The residue to watch on this target is a phenylalanine, a flat, greasy aromatic ring held in a loop. Around it lie methionines, which are also greasy, and beside them runs a strand with a charged residue in it. What should a binder place against such a surface?

The target is a lipoyl-binding domain-containing protein from Bacteroidota, and the binder is a nanobody of 126 residues. Everything here is computed: a structure prediction model supplies the poses, and a score of its interfaces, not a laboratory assay, decides whether a mutant counts as better or worse.

Target sequence: MFIIDNTEYRTTLSAKYLKRKPYIIKNPKMLLAFMPGNIEEICVKKNDLVKMGEKLLVLEAMKMKNEILSPFDGKIKQVLVNKNDKVVKSQLLIELQ
Starting binder, the first parent sequence: QVQLVESGGGLVQAGDSLRLSCAASGRTSSIELVAWFRQAPGKEREFVAAIMWYQPIVYYADSVRGRFTISKDNAKNTVNLRMNSLKSEDTAIYYCAAIVELTEEGLQEPGYYDYWGQGTQVTVSS

Co-folded model of the target and the binder:
């Protein structure tokens, strides 16, 4: 996502100076719970191949069934939750590879 | 700071499909979630579907689940709503809206949305 480069073309820094600015590394391979909730459904298992946009699981939060989709074509490295689990914000749910 | 512009509305027949687009501009990096709402004549604005801006997480109202698909265009700051199997009750003005600070509440409540488009009319005739 945050590629660099740098966004001093889009911010005030060049790539040479990125060490000064705190950088946030979002790992798209780690799918985290965006909010506390309950795991309603798990659609995949370890080693499944998935396509971008494919539904991986359903998290019930905010009284809604939130469908969490794969961000890219990939393979399921591990599934760290089970149906009916309660999860907290930022809990790792699925890891992709 | 954020502008939202809807397009793709029109007159169609029941059973048809239609695709709405919401183009976002301005400080789009601040957006956390974009939703579609709709308002039929004489009714309150109601939630249709939403998508997280930075994560592939989607939400649907029960009345449209299975018929509508919300997605975000990887190349652009555009959120799309593909509407299949349209019914006369889907007739409404469809609005795109954005939240810059998502909370655990209010996803379905219009009052929690920071920015709104001007709307696009969808009319479904029998």
């Amino acid at each position: 996502m945050f590629i660099i480069d740098n966004t001093e073309y889009r911010t005030t820094l060049s790539a040479k100076y990125l060490k000064r600015k705190p950088y946030i590394i979002k790992n798209p391979k780690m799918l985290l719970a965006f909010m506390p909730g309950n795991i309603e459904e798990i659609c995949v298992k370890k080693n499944d191949l998935v396509k971008m946009g494919e539904k991986l699981l359903v998290l019930e939060a905010m009284k809604m069934k939130n469908e969490i989709l794969s961000p890219f074509d990939g393979k399921i490295k591990q599934v760290l939750v089970n149906k009916n689990d309660k999860v907290v914000k930022s809990q790792l749910l699925i890891e992709l590879q | 700071q954020v502008q939202l512009v809807e397009s793709g509305g029109g007159l169609v027949q029941a059973g048809d499909s239609l695709r709405l687009s919401c183009a976002a501009s301005g400080r789009t990096s601040s957006i956390e979630l974009v939703a579609w709402f709709r308002q039929a004549p004489g009714k309150e604005r109601e939630f249709v579907a939403a998508i997280m801006w930075y994560q592939p997480i989607v939400y649907y109202a029960d009345s449209v689940r299975g018929r509508f698909t919300i997605s975000k265009d990887n190349a652009k700051n555009t959120v799309n709503l593909r509407m299949n199997s349209l019914k006369s009750e889907d007739t409404a003005i469809y609005y795109c809206a954005a939240i810059v600070e998502l909370t655990e509440e209010g996803l379905q409540e219009p009052g929690y949305y920071d920015y709104w488009g001007q709307g696009t009319q969808v009319t479904v005739s029998s």

Residues are counted along each chain as shown. The phenylalanine is the target's F34, and its neighbors include the target's M1, M62 and M64. In the starting pose, the binder's CDR2 does most of the work. M52, I57 and Y59 all touch F34, while P56 and V58 form backbone-to-backbone hydrogen bonds with the target's L69 and E67. From the framework, R65 makes a salt bridge with E67. In CDR3, L107 and Q108 lie against M64.

## Position 108, in CDR3

Q: Describe the change in predicted affinity when Q becomes M at position 108 of the binder.

A: Predicted affinity falls. In the parent sequence, Q108 rests against the target's M64. A methionine facing a methionine sounds agreeable, yet the model finds no placement for M108 that it trusts. The lost certainty fits the result but does not explain it. The parent sequence stays as it is.

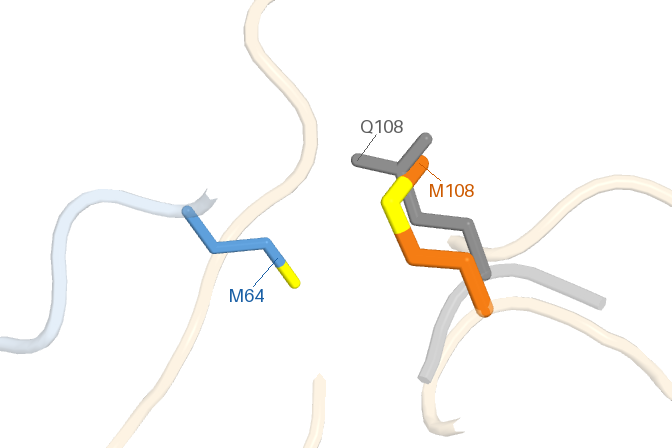
Q to M at position 108, with the old side chain in gray, the new one in orange and the target's M64 in blue. The close-ups each come from a single predicted structure, whose polar contacts are dashed; the discussion ignores those that don't recur across predictions.

## Positions 54 and 56, in CDR2

Q: In which direction do two replacements made together, Y to W at position 54 and P to S at position 56, push binding?

A: Downward, by prediction. Y54 has only a glancing contact with the target's K26, but P56 lies on L69 and P71 and shares a backbone hydrogen bond with L69. In the mutant, neither new residue is placed with confidence. Serine is smaller and more polar than proline, so it may suit this greasy patch less well, though the pair cannot be separated. Neither replacement is kept.

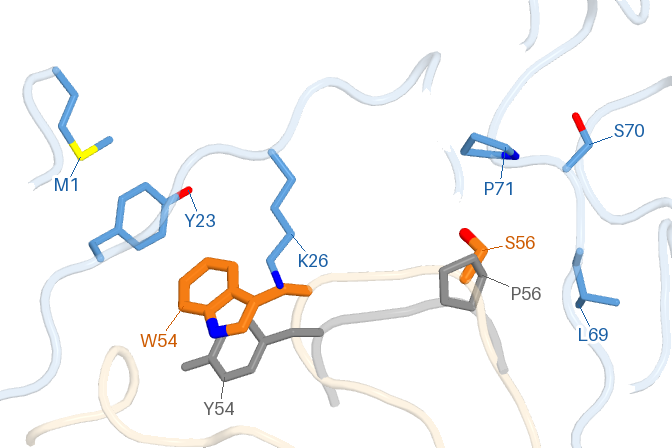
Y to W at position 54 and P to S at position 56, near the target's K26, L69 and P71.

## Positions 52 and 59, in CDR2

Q: Would you kindly tell me whether the mutant with M to F at position 52 and Y to F at position 59 is a gain or a loss for binding, in your view?

A: Seemingly a gain, as the model predicts it. The pose shifts. F52 keeps the old contact with the target's F34 and adds M62. F59 gives up F34 and M62, keeps N66 and takes up M64. Elsewhere, I57 gains N66 while P56 loses P71. Two aromatic, nonpolar side chains plausibly suit a surface of F and M, but the test does not say which one matters more. Both are carried forward into the parent sequence.

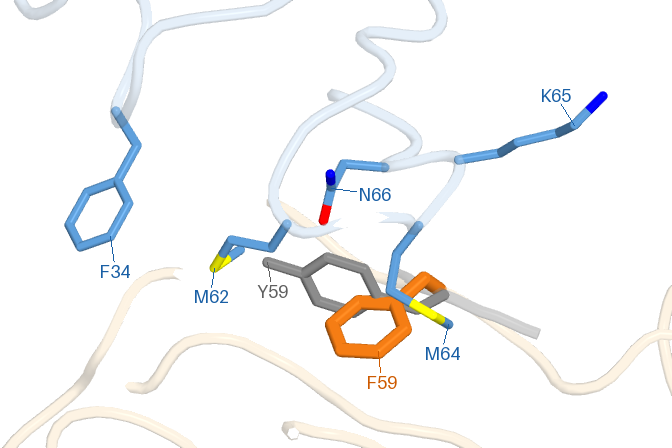
Y to F at position 59, among the target's F34, M62, M64 and N66.

## Position 100, in CDR3

Q: I need a binder at least as good as the parent sequence. Does the mutant with V to E at position 100 clear that bar?

A: No, it is predicted to fall short. Neither V100 nor E100 has a lasting contact with the target, although the pose moves. The replacement puts a negative charge where there was a small greasy side chain, but the contacts do not show why that costs anything. V100 stays.

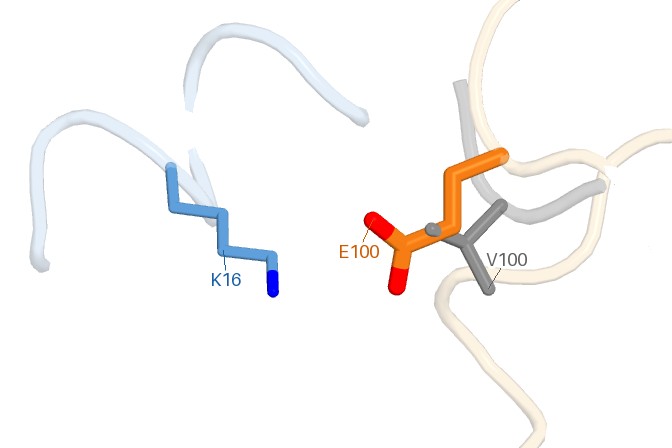
V to E at position 100, with the target's K16 drawn nearby.

## Position 56, in CDR2

Q: If P were replaced by F at position 56, would the complex with the target be more or less stable?

A: About equally stable, by prediction. F56 keeps both the packing against the target's L69 and the backbone hydrogen bond to it, and it adds a contact with G53. A larger nonpolar side chain seems to be tolerated here, but the extra contact brings no predicted advantage. The parent sequence keeps P56.

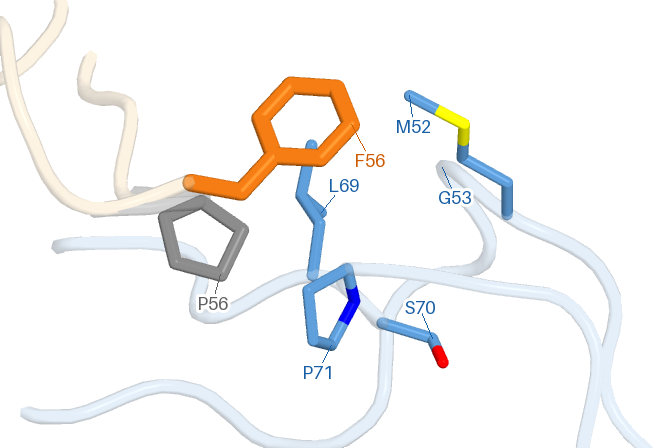
P to F at position 56, beside the target's G53 and L69.

## Position 57, in CDR2

Q: Describe the change in predicted affinity when I becomes V at position 57.

A: Predicted affinity rises. In the parent sequence, I57 touches the target's N66 and I68. V57 keeps both and, as the pose shifts, also reaches F34. Valine is the smaller of two similar greasy side chains, so a slightly slimmer residue may simply fit better here. V57 joins the parent sequence.

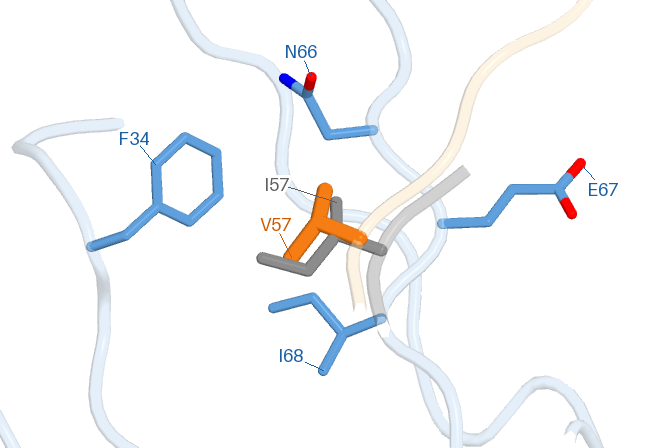
I to V at position 57, facing the target's F34, N66 and I68.

## Position 105, in CDR3

Q: In which direction does E to D at position 105 push binding?

A: Upward, by prediction. The charge is the same and the side chain is only a little shorter. Neither E105 nor D105 holds a steady contact with the target, so although the pose shifts, the contacts leave the gain unexplained. D105 is carried forward all the same.

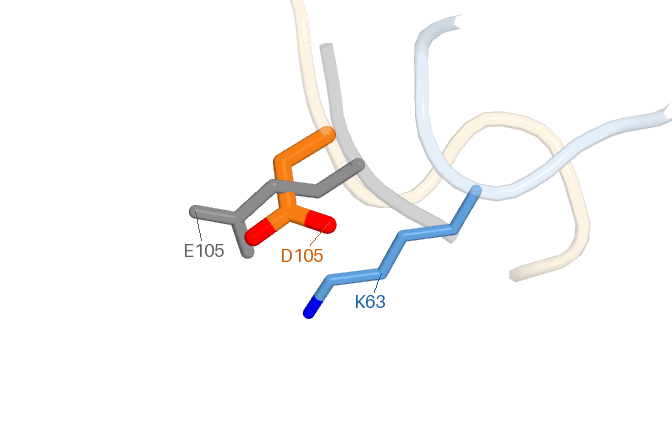
E to D at position 105, with the target's K63 drawn nearby.

## Position 57 again, with a large ring

Q: Would you kindly tell me whether the mutant with V to W at position 57 is a gain or a loss for binding, in your view?

A: Seemingly a loss, and a large one in the model's prediction. This is a surprise if you count contacts. V57 touches the target's F34 and N66, while W57 touches those and also L59, E67, I68 and L93, and its side chain hydrogen-bonds to the backbone of L32. Meanwhile, P56 trades L69 for I68. The likely trouble is bulk: tryptophan may claim its many neighbors only by disturbing the fit around it. V57 stays.

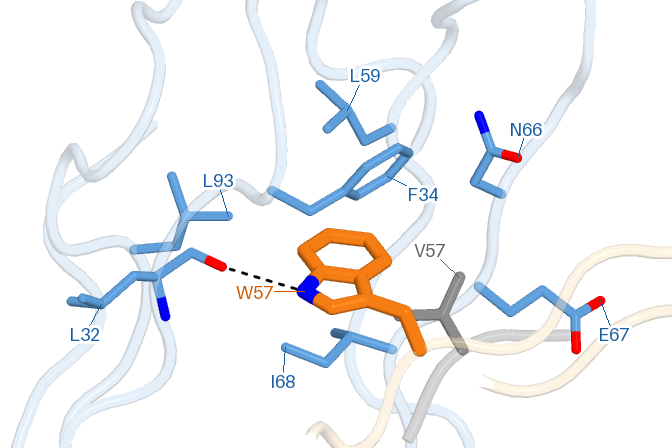
V to W at position 57, surrounded by the target's L32, F34, L59, N66, E67, I68 and L93.

## Positions 31 and 56, in CDR1 and CDR2

Q: I need a binder at least as good as the parent sequence. Does the mutant with I to Y at position 31 and P to H at position 56 clear that bar?

A: No, it is predicted to fall far short. I31 has no steady contact with the target, whereas P56 packs against L69 and shares the backbone hydrogen bond with it. Neither Y31 nor H56 is placed with confidence. Histidine is more polar than proline, which may count against it beside L69, but either replacement could be responsible. Both are dropped.

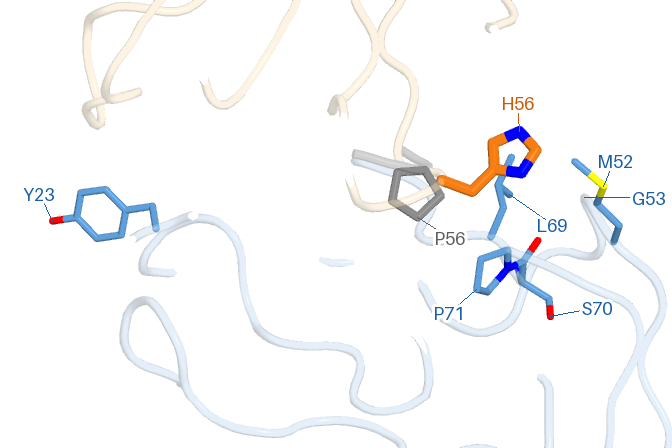
P to H at position 56, near the target's G53, L69 and P71.

## Position 59, in CDR2

Q: If F were replaced by R at position 59, would the complex with the target be more or less stable?

A: About equally stable, by prediction. F59 lies against the target's M64. R59 does too, and it adds a hydrogen bond to N66, while L107 in CDR3 lets go of M64. The long arginine can offer both a greasy stem and a polar end, so gain and loss may roughly cancel. F59 remains in the parent sequence.

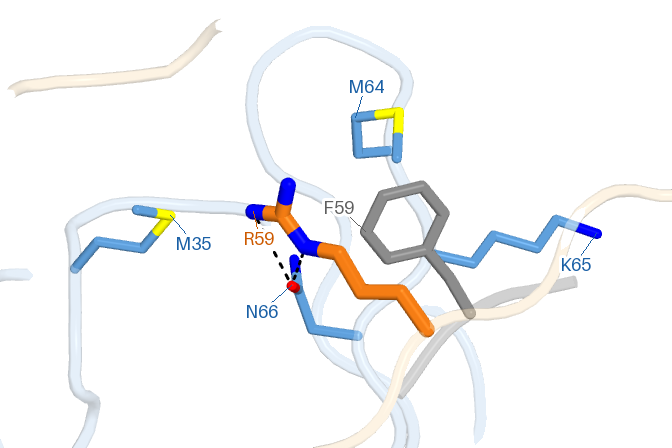
F to R at position 59, beside the target's M64 and N66.

## Position 31, in CDR1

Q: Describe the change in predicted affinity when I becomes E at position 31.

A: Predicted affinity falls a long way. Neither I31 nor E31 steadily touches the target, so any effect must be indirect. The pose shifts: F47 gains M64, P56 gains P71, and F59 swaps M64 for F34, while V57 loses N66. That mixture does not explain so large a drop. A charge in place of a greasy side chain may upset the binder itself, but this is a guess. I31 stays.

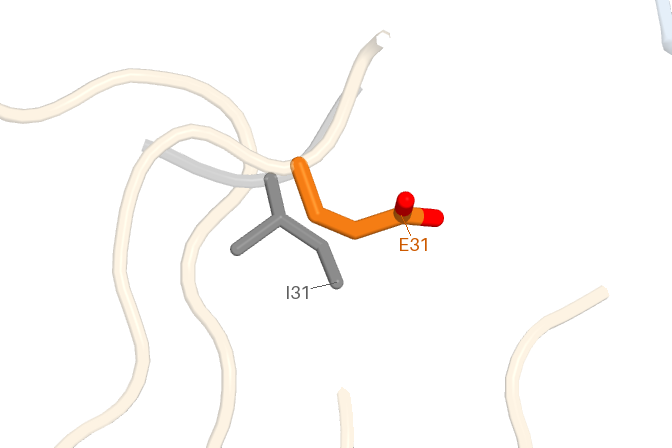
I to E at position 31, with no target residue close enough to be drawn.

## Positions 26 and 27, in CDR1

Q: In which direction do G to Y at position 26 and R to L at position 27, made together, push binding?

A: Downward, and by a wide margin in the prediction. None of the four residues, old or new, has a steady contact with the target. The mutant swaps the smallest residue for a bulky ring and removes a positive charge, but nothing at the interface tells us which change hurts, or how. The parent sequence keeps G26 and R27.

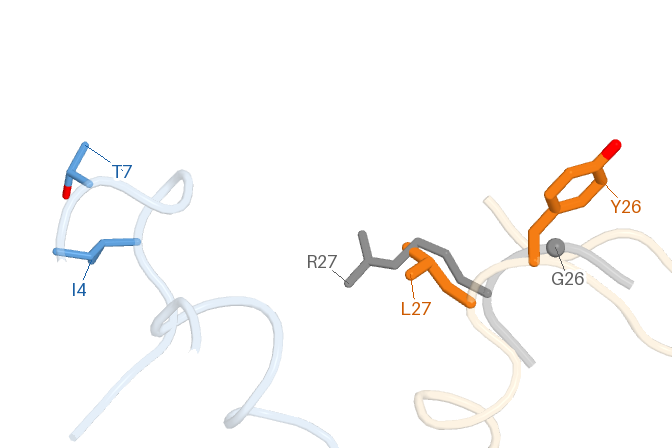
G to Y at position 26 and R to L at position 27, with the target's I4 and T7 drawn.

## Position 58, in CDR2

Q: Would you kindly tell me whether the mutant with V to E at position 58 is a gain or a loss for binding, in your view?

A: Seemingly a loss, and a heavy one by prediction. V58 packs against the target's E67 and L69 and shares a backbone hydrogen bond with E67. E58 has no trusted placement. The likely reason is charge: a negative side chain is being set beside the target's own negative E67. V58 stays.

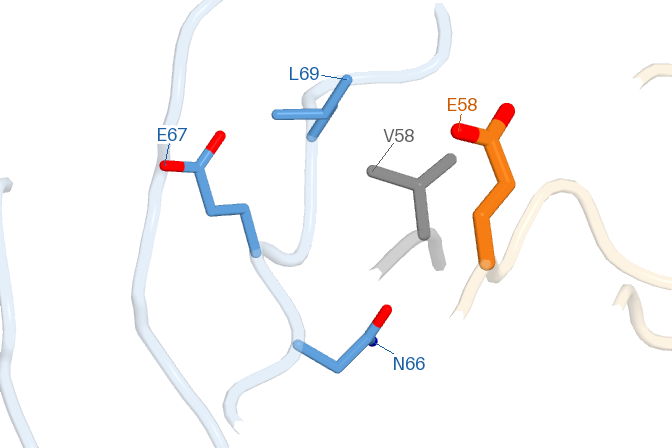
V to E at position 58, facing the target's E67 and L69.

## Position 57 once more, with a ring and a hydroxyl

Q: I need a binder at least as good as the parent sequence. Does the mutant with V to Y at position 57 clear that bar?

A: No, it is predicted to fall far short. V57 touches the target's F34 and N66, and the model cannot place Y57 with confidence. Tyrosine, like the tryptophan tried here earlier, is much larger than valine, so size is again the simplest suspect. V57 stays.

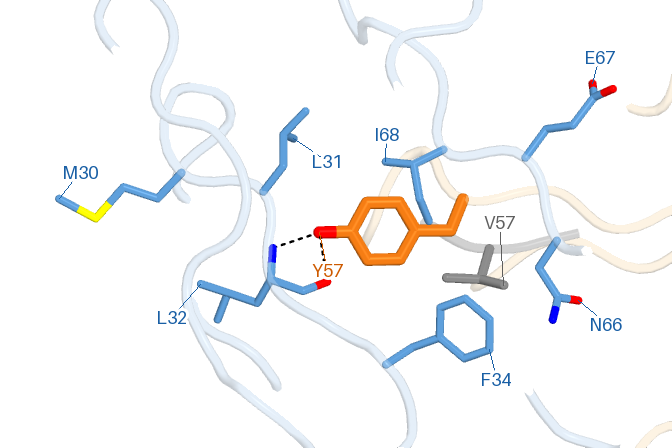
V to Y at position 57, near the target's F34, N66 and I68.

## Positions 52 and 54, in CDR2

Q: If F were replaced by V at position 52 and Y by N at position 54, would the complex with the target be more or less stable?

A: Far less stable, by prediction. V52 still touches the target's F34, but N54 loses the contacts that Y54 makes with P22 and Y23. The pose shifts, and V57 loses F34 even as F47 gains M64 and F59 gains M62 and N66. Two aromatic rings have gone, which may weaken the grip on a greasy surface, though the share of each is unknown. F52 and Y54 both stay.

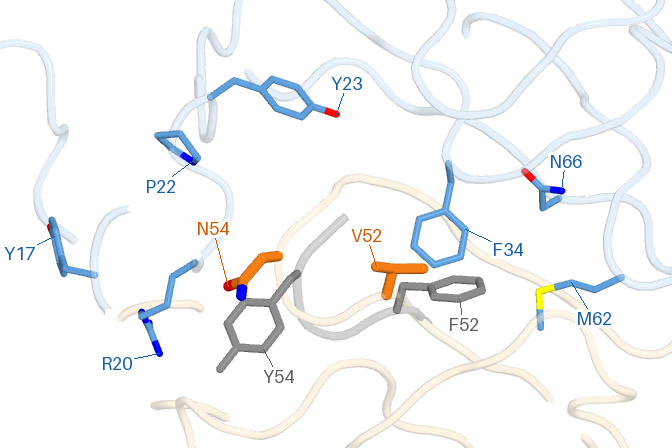
F to V at position 52 and Y to N at position 54, among the target's P22, Y23 and F34.

## Position 55, in CDR2

Q: Describe the change in predicted affinity when Q becomes L at position 55.

A: Predicted affinity rises. Q55 only grazes the target's Y23 and F34. L55 settles against F34 and M1 as the pose shifts. A greasy side chain probably suits these two nonpolar neighbors better than a polar one. L55 enters the parent sequence.

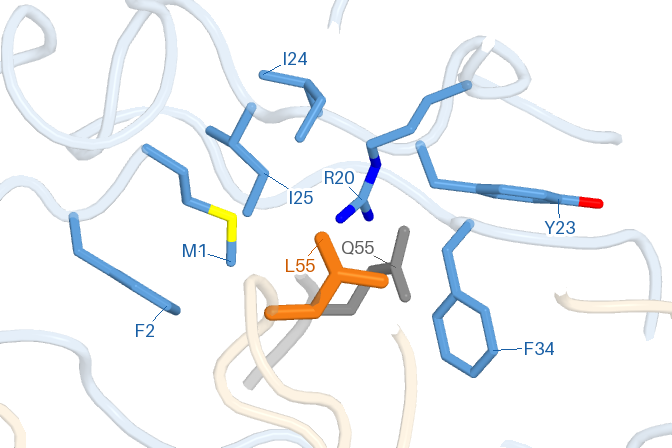
Q to L at position 55, beside the target's M1, Y23 and F34.

## Position 29, in CDR1

Q: In which direction does S to A at position 29 push binding?

A: Nowhere; in the prediction it stays put. Neither S29 nor A29 has a steady contact with the target, and losing one small hydroxyl makes no visible difference, even though the pose shifts. S29 remains.

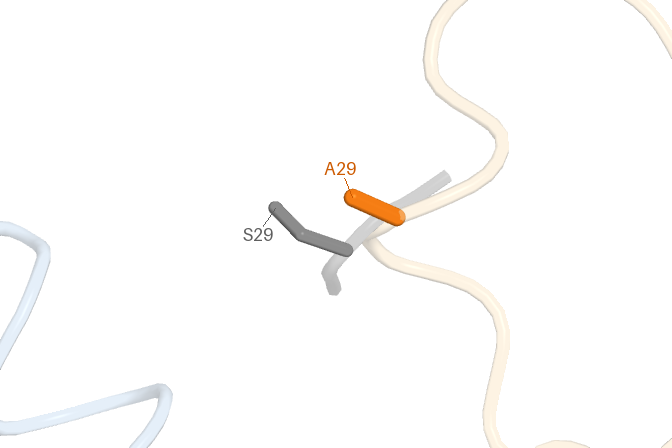
S to A at position 29, with no target residue close enough to be drawn.

## What this target wants

The best design is therefore the parent sequence as it now stands, with F52, L55, V57, F59 and D105. It is predicted to be far better than the starting binder.

Final design: QVQLVESGGGLVQAGDSLRLSCAASGRTSSIELVAWFRQAPGKEREFVAAIFWYLPVVFYADSVRGRFTISKDNAKNTVNLRMNSLKSEDTAIYYCAAIVELTEDGLQEPGYYDYWGQGTQVTVSS

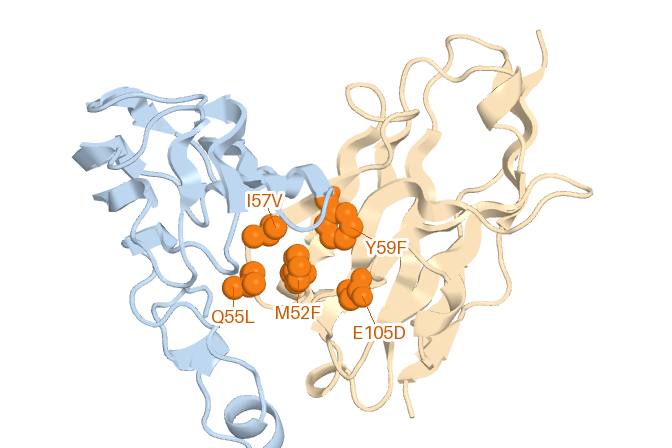
The whole final complex, with the target in pale blue, the binder in pale orange and the side chains that differ from the start as orange spheres.

Q: So what should a binder bring to this surface?

A: The predictions favor a greasy CDR2 laid over the target's F34. Position 52 does well with an aromatic F, though both tests there came with a partner. Position 55 favors a nonpolar L, which reaches M1 and F34. Position 57 wants something small and branched: V beats I, while W and Y are both far worse, however many contacts W collects.

Next comes the strand. V58 should stay nonpolar and, above all, not negative beside the target's E67. Position 56 accepts P or F against L69; S and H sat in losing mutants, but never alone. Position 59 is more forgiving, since F and R come out level against M64. In CDR3, Q108 is better left alone than turned into M.

Finally, do not ignore residues that touch nothing. E at position 31 or 100 is predicted to hurt and D at 105 to help, and the contacts do not say why. Contact counts are a guide here, not a verdict, and whether any of these designs truly binds remains unknown.